# Reading an antibody interface with a response regulator

The target is a response regulator transcription factor from Actinomycetes, possibly a single domain of it.

Target sequence: MINSALAGHDDVSQWKKRLVNVSLLSSREREVFLLLGNGSANREIAKRLSLSERTVKAHLTRIMIKLEVESRLQAGLVSCVYQLDARSSIPG

The binder is an antibody Fv with a heavy chain (HC) and a light chain (LC), each numbered sequentially.

Starting design: VH: EVKLEESGGGLVQPGRSMKLSCVASGFDTGRILANWVRQSPEKGLEWIAQILYLNGETETYYSDSVKGRFTISRDDSKSSVYLQMKNLRSEDMGIYYCTWLYDGKENWGQGTSVTVSS VL: DVVMTQTPLSLPVSLGDQASISCRSSQSLKDKYAKPLLHWYLQKPGQSPKLLIHRVSNRASGVPDRFSGSGSGTDFTLKISRVEAEDLGVYFCSQNQIDPPTFGGGTKLELK

Co-folded model of the target and the binder:
Amino acid sequence: MINSALAGHDDVSQWKKRLVNVSLLSSREREVFLLLGNGSANREIAKRLSLSERTVKAHLTRIMIKLEVESRLQAGLVSCVYQLDARSSIPG
Amino acid sequence: EVKLEESGGGLVQPGRSMKLSCVASGFDTGRILANWVRQSPEKGLEWIAQILYLNGETETYYSDSVKGRFTISRDDSKSSVYLQMKNLRSEDMGIYYCTWLYDGKENWGQGTSVTVSS
Amino acid sequence: DVVMTQTPLSLPVSLGDQASISCRSSQSLKDKYAKPLLHWYLQKPGQSPKLLIHRVSNRASGVPDRFSGSGSGTDFTLKISRVEAEDLGVYFCSQNQIDPPTFGGGTKLELK
């Protein structure tokens, strides 16, 4: 099996790009994005934000496209990393 | 190099139909976030419709001014996004641009002109 | 919908002048986490709009530092410190903070 060498690219560079792309998210998309980092399901996100599940799905799809990730799990991981990075840096 | 090219505009009578195309070259079509935006002298720039495609699923959204009359769609084999316009009105006249997000950048075509004249 | 009002409609300048363009929104644009999704575009004759500034003050790739943006709430400004010939055209502000996205009516930057 071709393993991590098949991935072929610098994971740090890919993660920096994904983190920079958080700036492309709308306010609503960012609320959804942050809740993904907490492990929340779409129904719970919809309830918390007073949105329909269809609207949450739309936001999730836009998030994944903008962050160039393939799944909600990857989006959640970017969110988790983003939130940890924000704590270790003084927000401007 | 990435490029978007709109086509399909022209002269049309009120009440008739027209289909616009947006062909993307140099883009990865595995993820699509694309819009149609029109520009008219009276109303300036207006967002019209959005199409999202990811993981085999398509989602579409429309401005209130065109709901029920316009349909945005895609054809992956032709790297294209379309705008089917039905029951055209004089207020639909303008230059129609497609926009497409790629590599974190918003790309615009050069536009295609739609004239609605009786 | 959020109405975006630009002033002036036309801004005659000489090359090398400073230029200032105003954009006012009919509703306050607030983003919980960042500067609001208030953007500036430049449209040159015969071309489509091109993104110049995003989120109030962030220059798009390749945009010279003579362009700057500022503002908050309902009032936003684009400034050009020294106008060059390539800067001539129509400037639009836009907001994508409150659905649906909307655009200002444009400001034509032109030679005296």
């Amino acid at each position: 099996m071709i393993n991590s060498a098949l991935a072929g690219h610098d994971d740090v560079s890919q993660w920096k790009k994904r983190l920079v792309n958080v700036s492309l998210l709308s306010s609503r998309e960012r609320e959804v994005f942050l809740l993904l980092g907490n492990g929340s399901a779409n129904r719970e996100i919809a309830k918390r934000l007073s949105l329909s599940e269809r609207t949450v799905k739309a936001h999730l799809t836009r998030i994944m496209i903008k962050l160039e990730v393939e799944s909600r799990l990857q989006a959640g991981l970017v969110s988790c990393v983003y939130q940890l990075d924000a704590r270790s840096s003084i927000p401007g | 190099e990435v490029k978007l090219e709109e086509s399909g505009g022209g002269l049309v009578q009120p009440g008739r139909s027209m289909k616009l195309s947006c062909v993307a070259s140099g883009f990865d079509t595995g993820r699509i976030l694309a819009n149609w935006v029109r520009q008219s002298p009276e109303k300036g720039l207006e967002w019209i419709a959005q199409i999202l495609y990811l993981n085999g699923e398509t989602e579409t959204y429309y401005s209130d001014s065109v709901k029920g009359r316009f349909t945005i769609s895609r054809d992956d084999s032709k790297s294209s996004v379309y705008l089917q316009m039905k029951n055209l009105r004089s207020e639909d006249m303008g230059i129609y641009y497609c926009t497409w997000l790629y590599d974190g950048k918003e790309n615009w075509g050069q536009g295609t002109s739609v004239t609605v004249s009786s | 919908d959020v109405v975006m009002t630009q002033t002036p409609l036309s801004l005659p300048v000489s090359l090398g002048d400073q230029a200032s363009i105003s954009c006012r929104s009919s509703q306050s644009l607030k983003d919980k986490y960042a500067k609001p999704l208030l953007h500036w575009y430049l449209q040159k004759p015969g071309q489509s709009p091109k993104l110049l500034i995003h989120r109030v003050s962030n220059r798009a790739s390749g945009v010279p530092d003579r362009f700057s943006g500022s503002g908050s709430g309902t009032d936003f400004t684009l400034k050009i410190s020294r106008v060059e010939a390539e800067d001539l055209g129509v400037y639009f502000c836009s907001q994508n903070q409150i659905d649906p996205p909307t655009f200002g009516g444009g400001t034509k930057l032109e030679l005296k």

All structures and outcomes here are computed, with no experiment to confirm them.

The HC lies along a target helix running through Lys57 to Lys66. HC Leu33, Leu52, Leu54 and Leu101 cover the stretch from target Thr61 to Lys66, while HC Arg31 reaches the following loop. The LC meets a second patch, between target Ser23 and Leu34. Each design is compared with the template, the best design so far.

## 1. HC R31D and HC L101V

With HC R31D and L101V, the design ranks far worse. In the template, HC Arg31 lies against target Ile65 and Glu68 and hydrogen-bonds to the Val69 backbone, while HC Leu101 touches Lys66. The variant has no reliable placement. Aspartate may be repelled by this acidic loop, and valine may be too short.

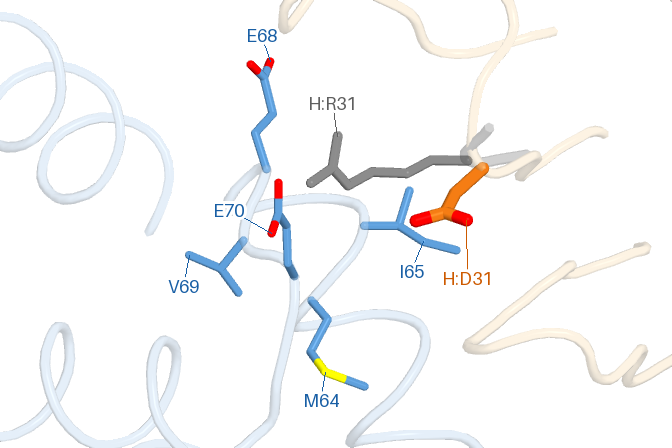
HC R31D overlaid on the earlier pose near target Ile65, Glu68 and Val69, with the old side chain gray, the new orange and target residues blue. Each close-up shows one of several predicted models, with close polar atoms joined by dashes; the text follows the consensus of the predictions, so the two can differ.

## 2. HC L33S and HC D103G

Predicted affinity is much lower with HC L33S and D103G, and the pose becomes uncertain. Serine offers little to replace leucine's packing on target Ile65 and Lys66, and glycine cannot keep aspartate's salt bridge to target Lys17. Either loss could matter.

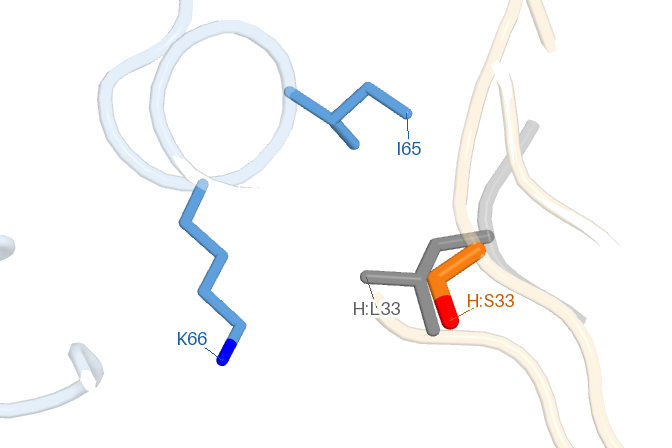
HC L33S overlaid on the earlier pose beside target Ile65 and Lys66.

## 3. LC L37Y and LC Q97E

The pair LC L37Y and Q97E is computed to be favorable. Leucine touched only target Ser26, whereas tyrosine also packs on Leu24 and Leu25 and hydrogen-bonds to the backbone from Ser23 to Leu25. LC Glu97 hydrogen-bonds to target Ser27, which glutamine only grazed. LC Arg55 loses its bond to target Leu25. Both changes enter the template.

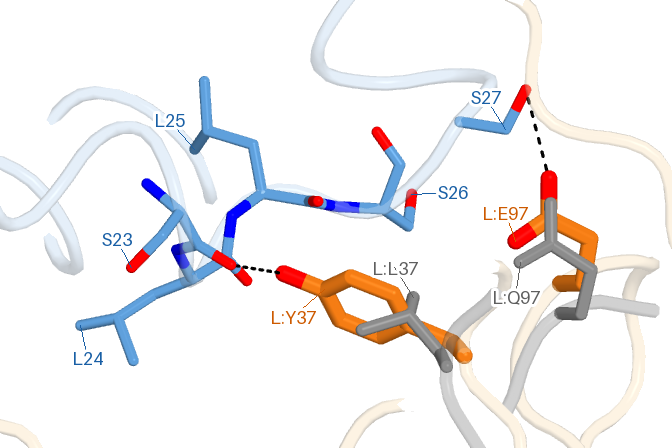
LC L37Y and Q97E along target Ser23 to Ser27.

## 4. HC R31N and HC Y53F

Combining HC R31N with Y53F ranks worse. Asparagine only brushes target Ile65, giving up arginine's packing and its hydrogen bond, here to the Glu68 backbone. HC position 53 stays marginal with either ring, so the lost reach of arginine is the likelier cause.

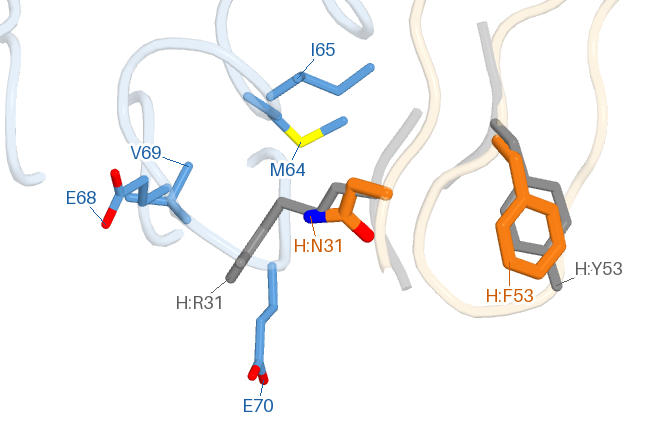
HC R31N and Y53F near target Ile65 and Glu68.

## 5. HC L101D and LC Y33K

HC L101D with LC Y33K is computed to be strongly unfavorable, leaving no dependable pose. Charges replace the side chains that rested on target Lys66 and Leu34, respectively, and probably suit those contacts poorly.

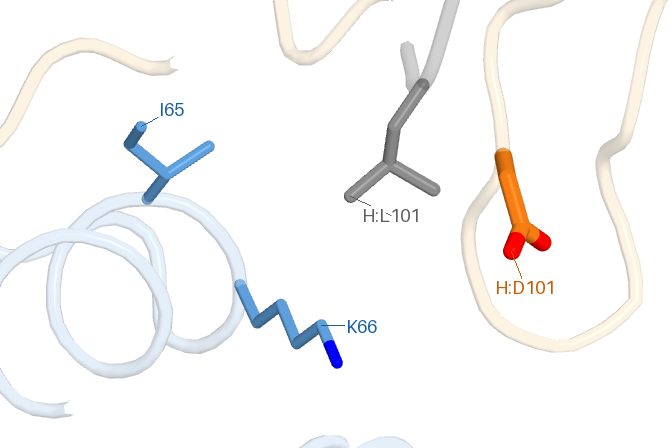
HC L101D overlaid on the earlier pose near target Ile65 and Lys66.

## 6. HC L101D and LC K32P

Paired with LC K32P, HC L101D ranks far worse than the template. Aspartate forms no lasting contact with target Lys66 despite the opposite charge, and HC Leu33 slips from Lys66 to Arg62. Lysine's hydrocarbon stem may prefer a nonpolar neighbor. LC position 32 makes no stable contact either way, though proline could distort its loop.

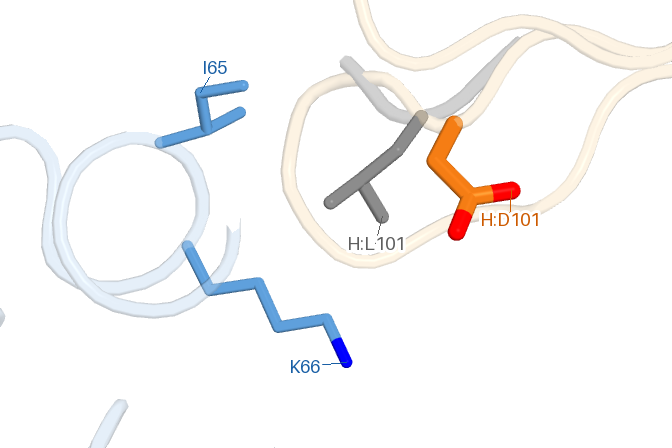
HC L101D beside target Ile65 and Lys66.

## 7. HC Y53N and LC Y33F

HC Y53N and LC Y33F give much lower predicted affinity. The LC ring moves from target Leu34 to Glu31, and the whole pose shifts. New contacts appear, but HC Asn55 and Glu59 lose hydrogen bonds to target Glu70 and Thr61. HC position 53 remains peripheral, and the contacts do not reveal which change causes the shift.

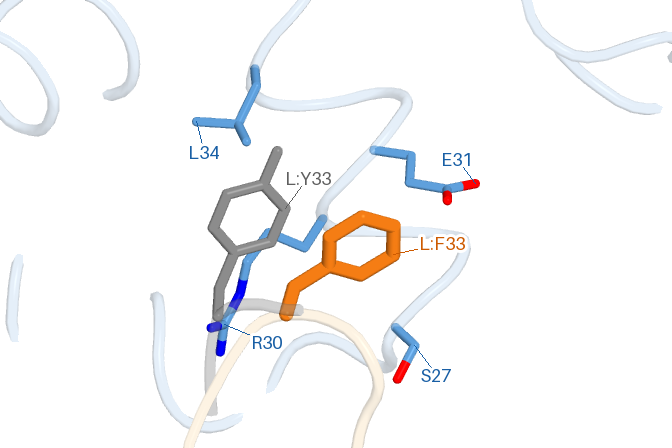
LC Y33F among target Arg30, Glu31 and Leu34.

## 8. HC L33R and LC Y37W

The design carrying HC L33R and LC Y37W ranks far worse and cannot be placed reliably. Arginine would put a positive charge beside target Lys66, where leucine packed. Tryptophan is bulkier than tyrosine and lacks its hydroxyl, so it may fit the target backbone around Leu24 poorly.

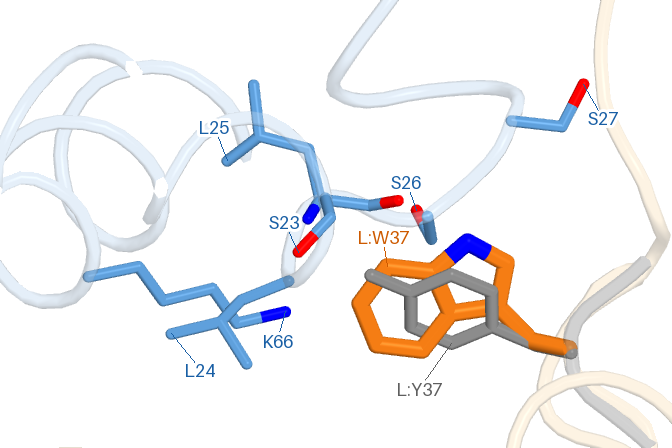
LC Y37W overlaid on the earlier pose along target Ser23 to Ser27.

## 9. LC Y37L and LC P101E

Predicted affinity is much higher with LC Y37L and P101E. The restored leucine touches only target Ser26, surrendering tyrosine's backbone bonds, and LC position 101 has no stable contact before or after. LC Asp31 gains packing on target Ser27, while LC Glu97 loses its bond to that side chain. These contacts do not explain the gain, which may be indirect. This becomes the template.

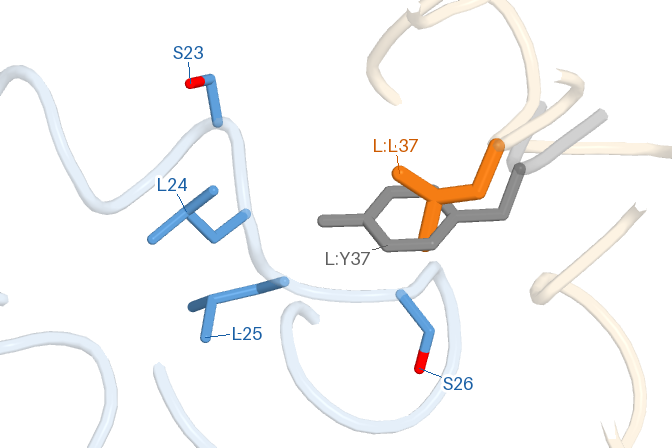
LC Y37L beside target Ser23 to Ser26.

## 10. LC R55T and LC D99S

LC R55T plus D99S ranks about level with the template, which is kept. Threonine loses arginine's bonds to the target Ser23 and Leu25 backbone but removes a positive charge near Arg30, so the effects may cancel. Serine gives up only a faint contact with target Arg62.

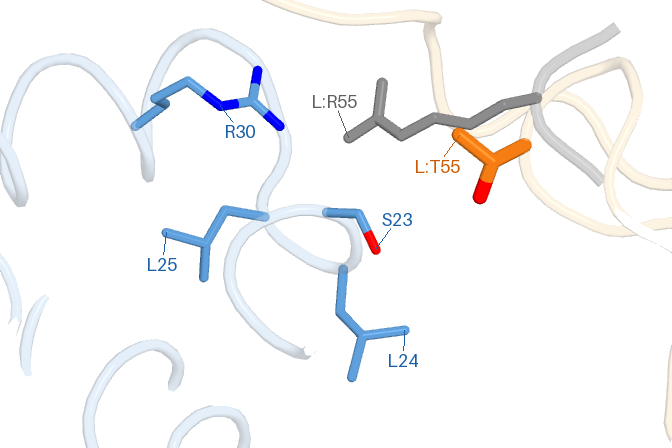
LC R55T near target Ser23, Leu25 and Arg30.

## 11. HC L54D and HC E59D

HC L54D together with E59D is computed to be unfavorable. HC Asp54 keeps target Ile65 but loses Met64. HC Asp59 retains the salt bridge to target Lys57 but, one carbon shorter, no longer reaches Thr61. HC Arg31 also trades a salt bridge with target Glu70 for backbone bonds. Thinner coverage of the helix plausibly explains the decline.

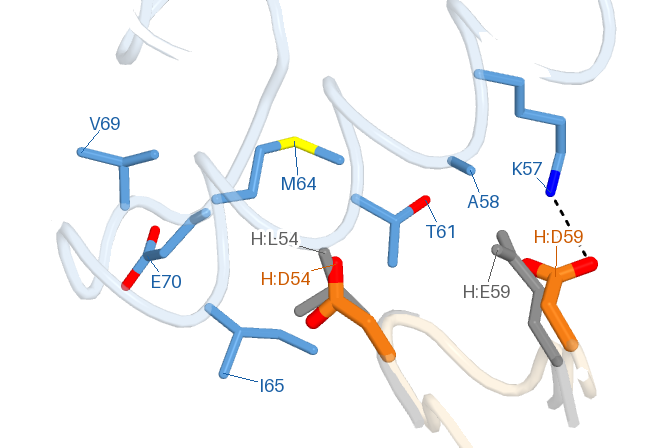
HC L54D and E59D near target Lys57, Thr61, Met64 and Ile65.

## 12. HC Q50W and LC R55E

With HC Q50W and LC R55E, predicted affinity is far lower, and no trustworthy pose emerges. Tryptophan may crowd target Arg62, to which glutamine hydrogen-bonded. Glutamate might complement target Arg30, but cannot donate arginine's bonds to the backbone. The two effects cannot be separated.

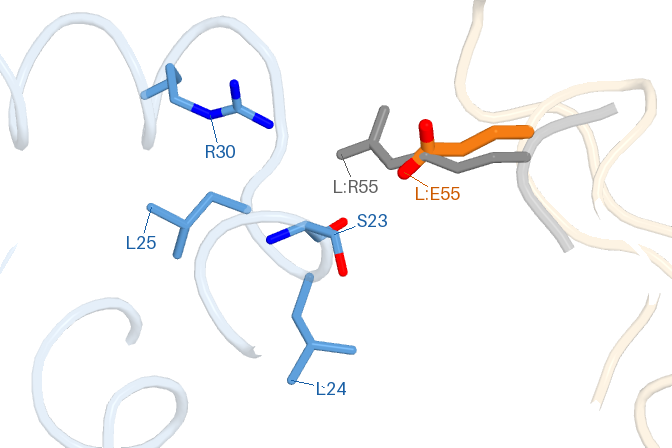
LC R55E overlaid on the earlier pose near target Ser23, Leu25 and Arg30.

## 13. HC D103Y and LC E97D

HC D103Y and LC E97D are computed to be roughly neutral and are not kept. Tyrosine loses the salt bridge to target Lys17 but packs on Glu68, replacing a like-charge encounter. LC Asp97 bonds to both backbone and side chain of target Ser27, while LC Asp31 loses its contact there. Gains and losses appear to balance.

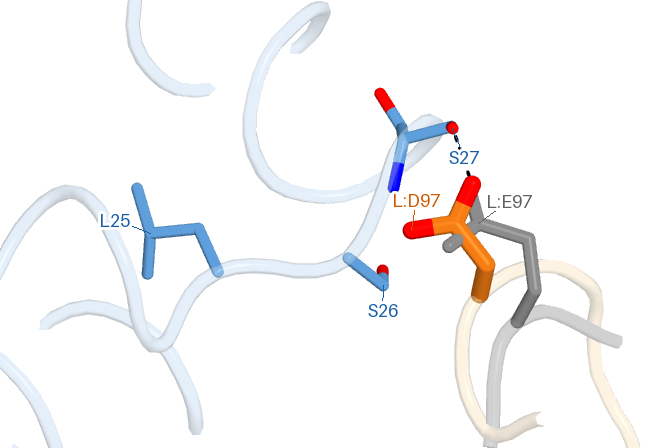
LC E97D beside target Ser26 and Ser27.

## 14. HC I32T and LC Y33A

The combination of HC I32T and LC Y33A ranks far worse. Tyrosine lay against target Arg30 and Leu34, whereas alanine scarcely reaches Arg30. HC position 32 skims target Ile65 either way, and HC Glu59 loses Thr61. The missing ring is the likelier cause, though threonine could disturb its own loop.

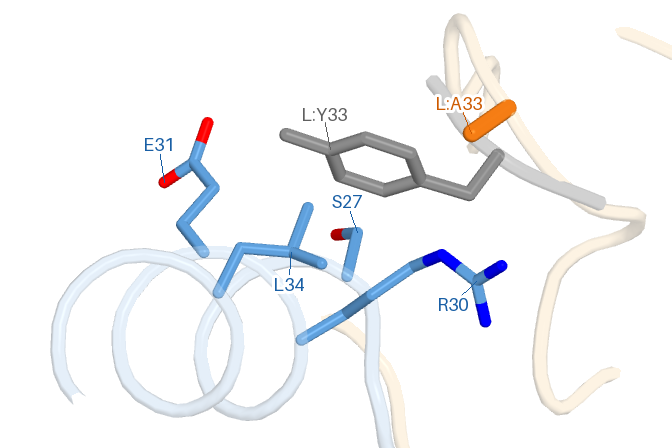
LC Y33A facing target Arg30 and Leu34.

## 15. LC E97N and LC D99S

Predicted affinity is essentially unchanged by LC E97N and D99S, so the template stays. Asparagine keeps the bond to the target Ser27 backbone and adds one to its side chain, suggesting that charge is unnecessary here. Serine again drops the faint contact with target Arg62.

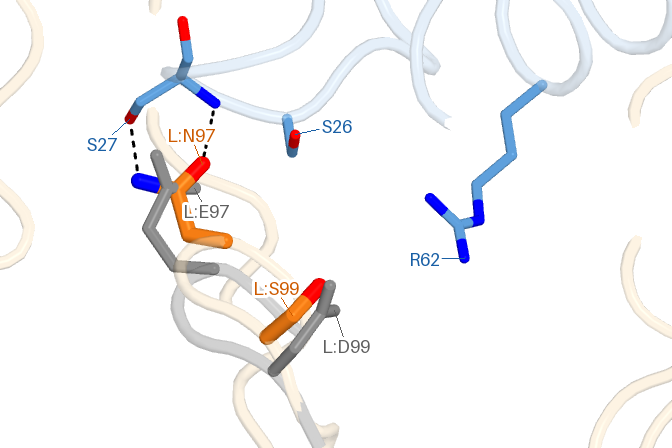
LC E97N and D99S with target Ser26, Ser27 and Arg62.

## 16. LC D31Y and LC L37Y

Introducing LC D31Y and L37Y ranks worse. LC Tyr31 extends aspartate's contact from target Ser27 to Arg30, and LC Tyr37 adds bonds to Arg30 and the Leu25 backbone. However, LC Tyr33 loses its packing on target Arg30, so the new rings may be competing with it.

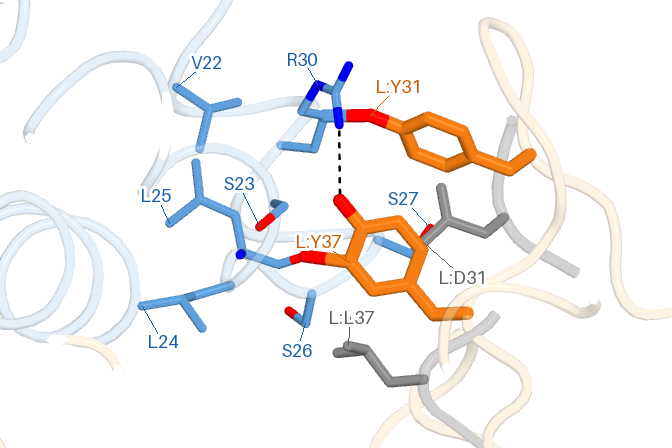
LC L37Y and D31Y around target Leu25, Ser27 and Arg30.

## 17. HC T29L and HC L33M

HC T29L with L33M is computed to be unfavorable. Methionine keeps leucine's contacts with target Ile65 and Lys66 and adds Arg62, while HC position 29 makes no lasting contact in either form. The contacts leave the decline unexplained, though methionine's flexibility could carry a cost.

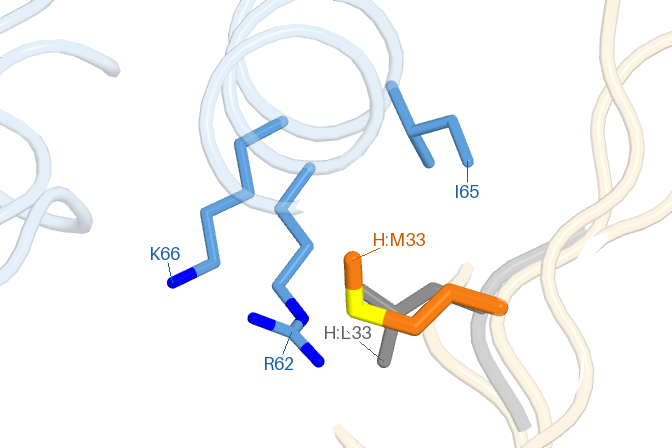
HC L33M against target Arg62, Ile65 and Lys66.

## 18. HC I32V and HC L54F

HC I32V and L54F rank about the same as the template and are not adopted. Phenylalanine keeps target Met64 and Ile65 and extends to Val69 and Glu70, while valine, like isoleucine, just grazes Ile65. There seems to be room for a ring, without a clear benefit.

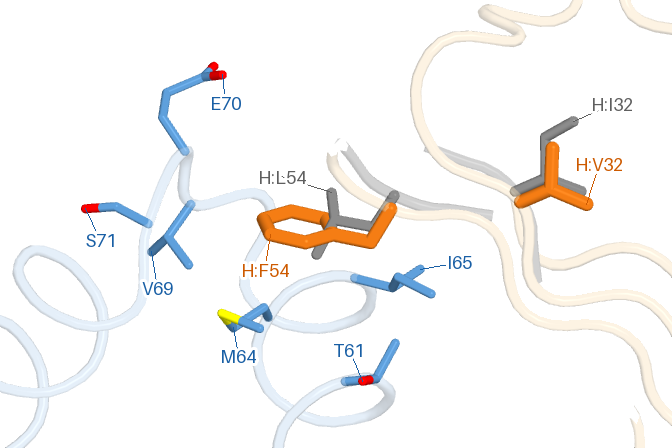
HC L54F and I32V near target Met64, Ile65, Val69 and Glu70.

## What this target wants

The best overall is design 9, which ranks far better than the start and has a confidently predicted interface. It differs from the start only by LC Q97E and P101E.

Final design: VH: EVKLEESGGGLVQPGRSMKLSCVASGFDTGRILANWVRQSPEKGLEWIAQILYLNGETETYYSDSVKGRFTISRDDSKSSVYLQMKNLRSEDMGIYYCTWLYDGKENWGQGTSVTVSS VL: DVVMTQTPLSLPVSLGDQASISCRSSQSLKDKYAKPLLHWYLQKPGQSPKLLIHRVSNRASGVPDRFSGSGSGTDFTLKISRVEAEDLGVYFCSQNEIDPETFGGGTKLELK

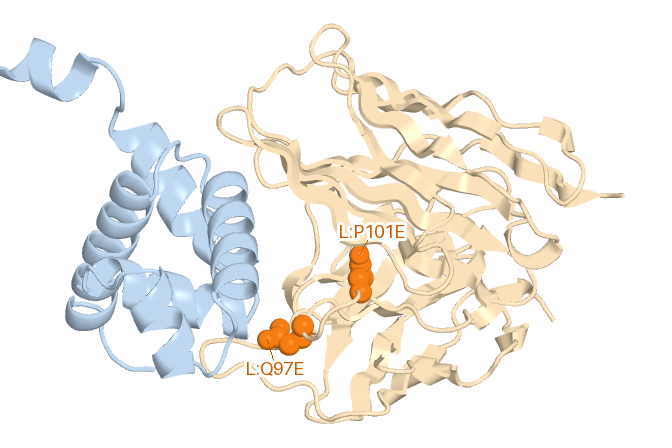
The final complex, with the target pale blue, the binder pale orange and side chains that differ from the start as orange spheres.

Because changes came in pairs, preferences at single positions are inferences. The predictions favor nonpolar cover over target Thr61 to Lys66, with leucines at HC 33, 52 and 101 and leucine or phenylalanine at HC 54. Around that core, they favor long polar side chains: HC Arg31 toward the acidic loop, HC Gln50 toward target Arg62, and HC Glu59 spanning target Lys57 and Thr61.

On the LC, they favor Tyr33 against target Arg30 and Leu34, and a hydrogen-bonding residue at position 97 facing target Ser27, whether glutamate, aspartate or asparagine. The best design also pairs LC Leu37 with LC Glu101, for reasons the contacts do not show. HC 103 and LC 55 and 99 each tolerate some substitution.

The predictions argue against shortening or charging the HC leucines, shortening HC Arg31, and removing or crowding the LC Tyr33 ring. Extra contacts alone do not ensure higher predicted affinity.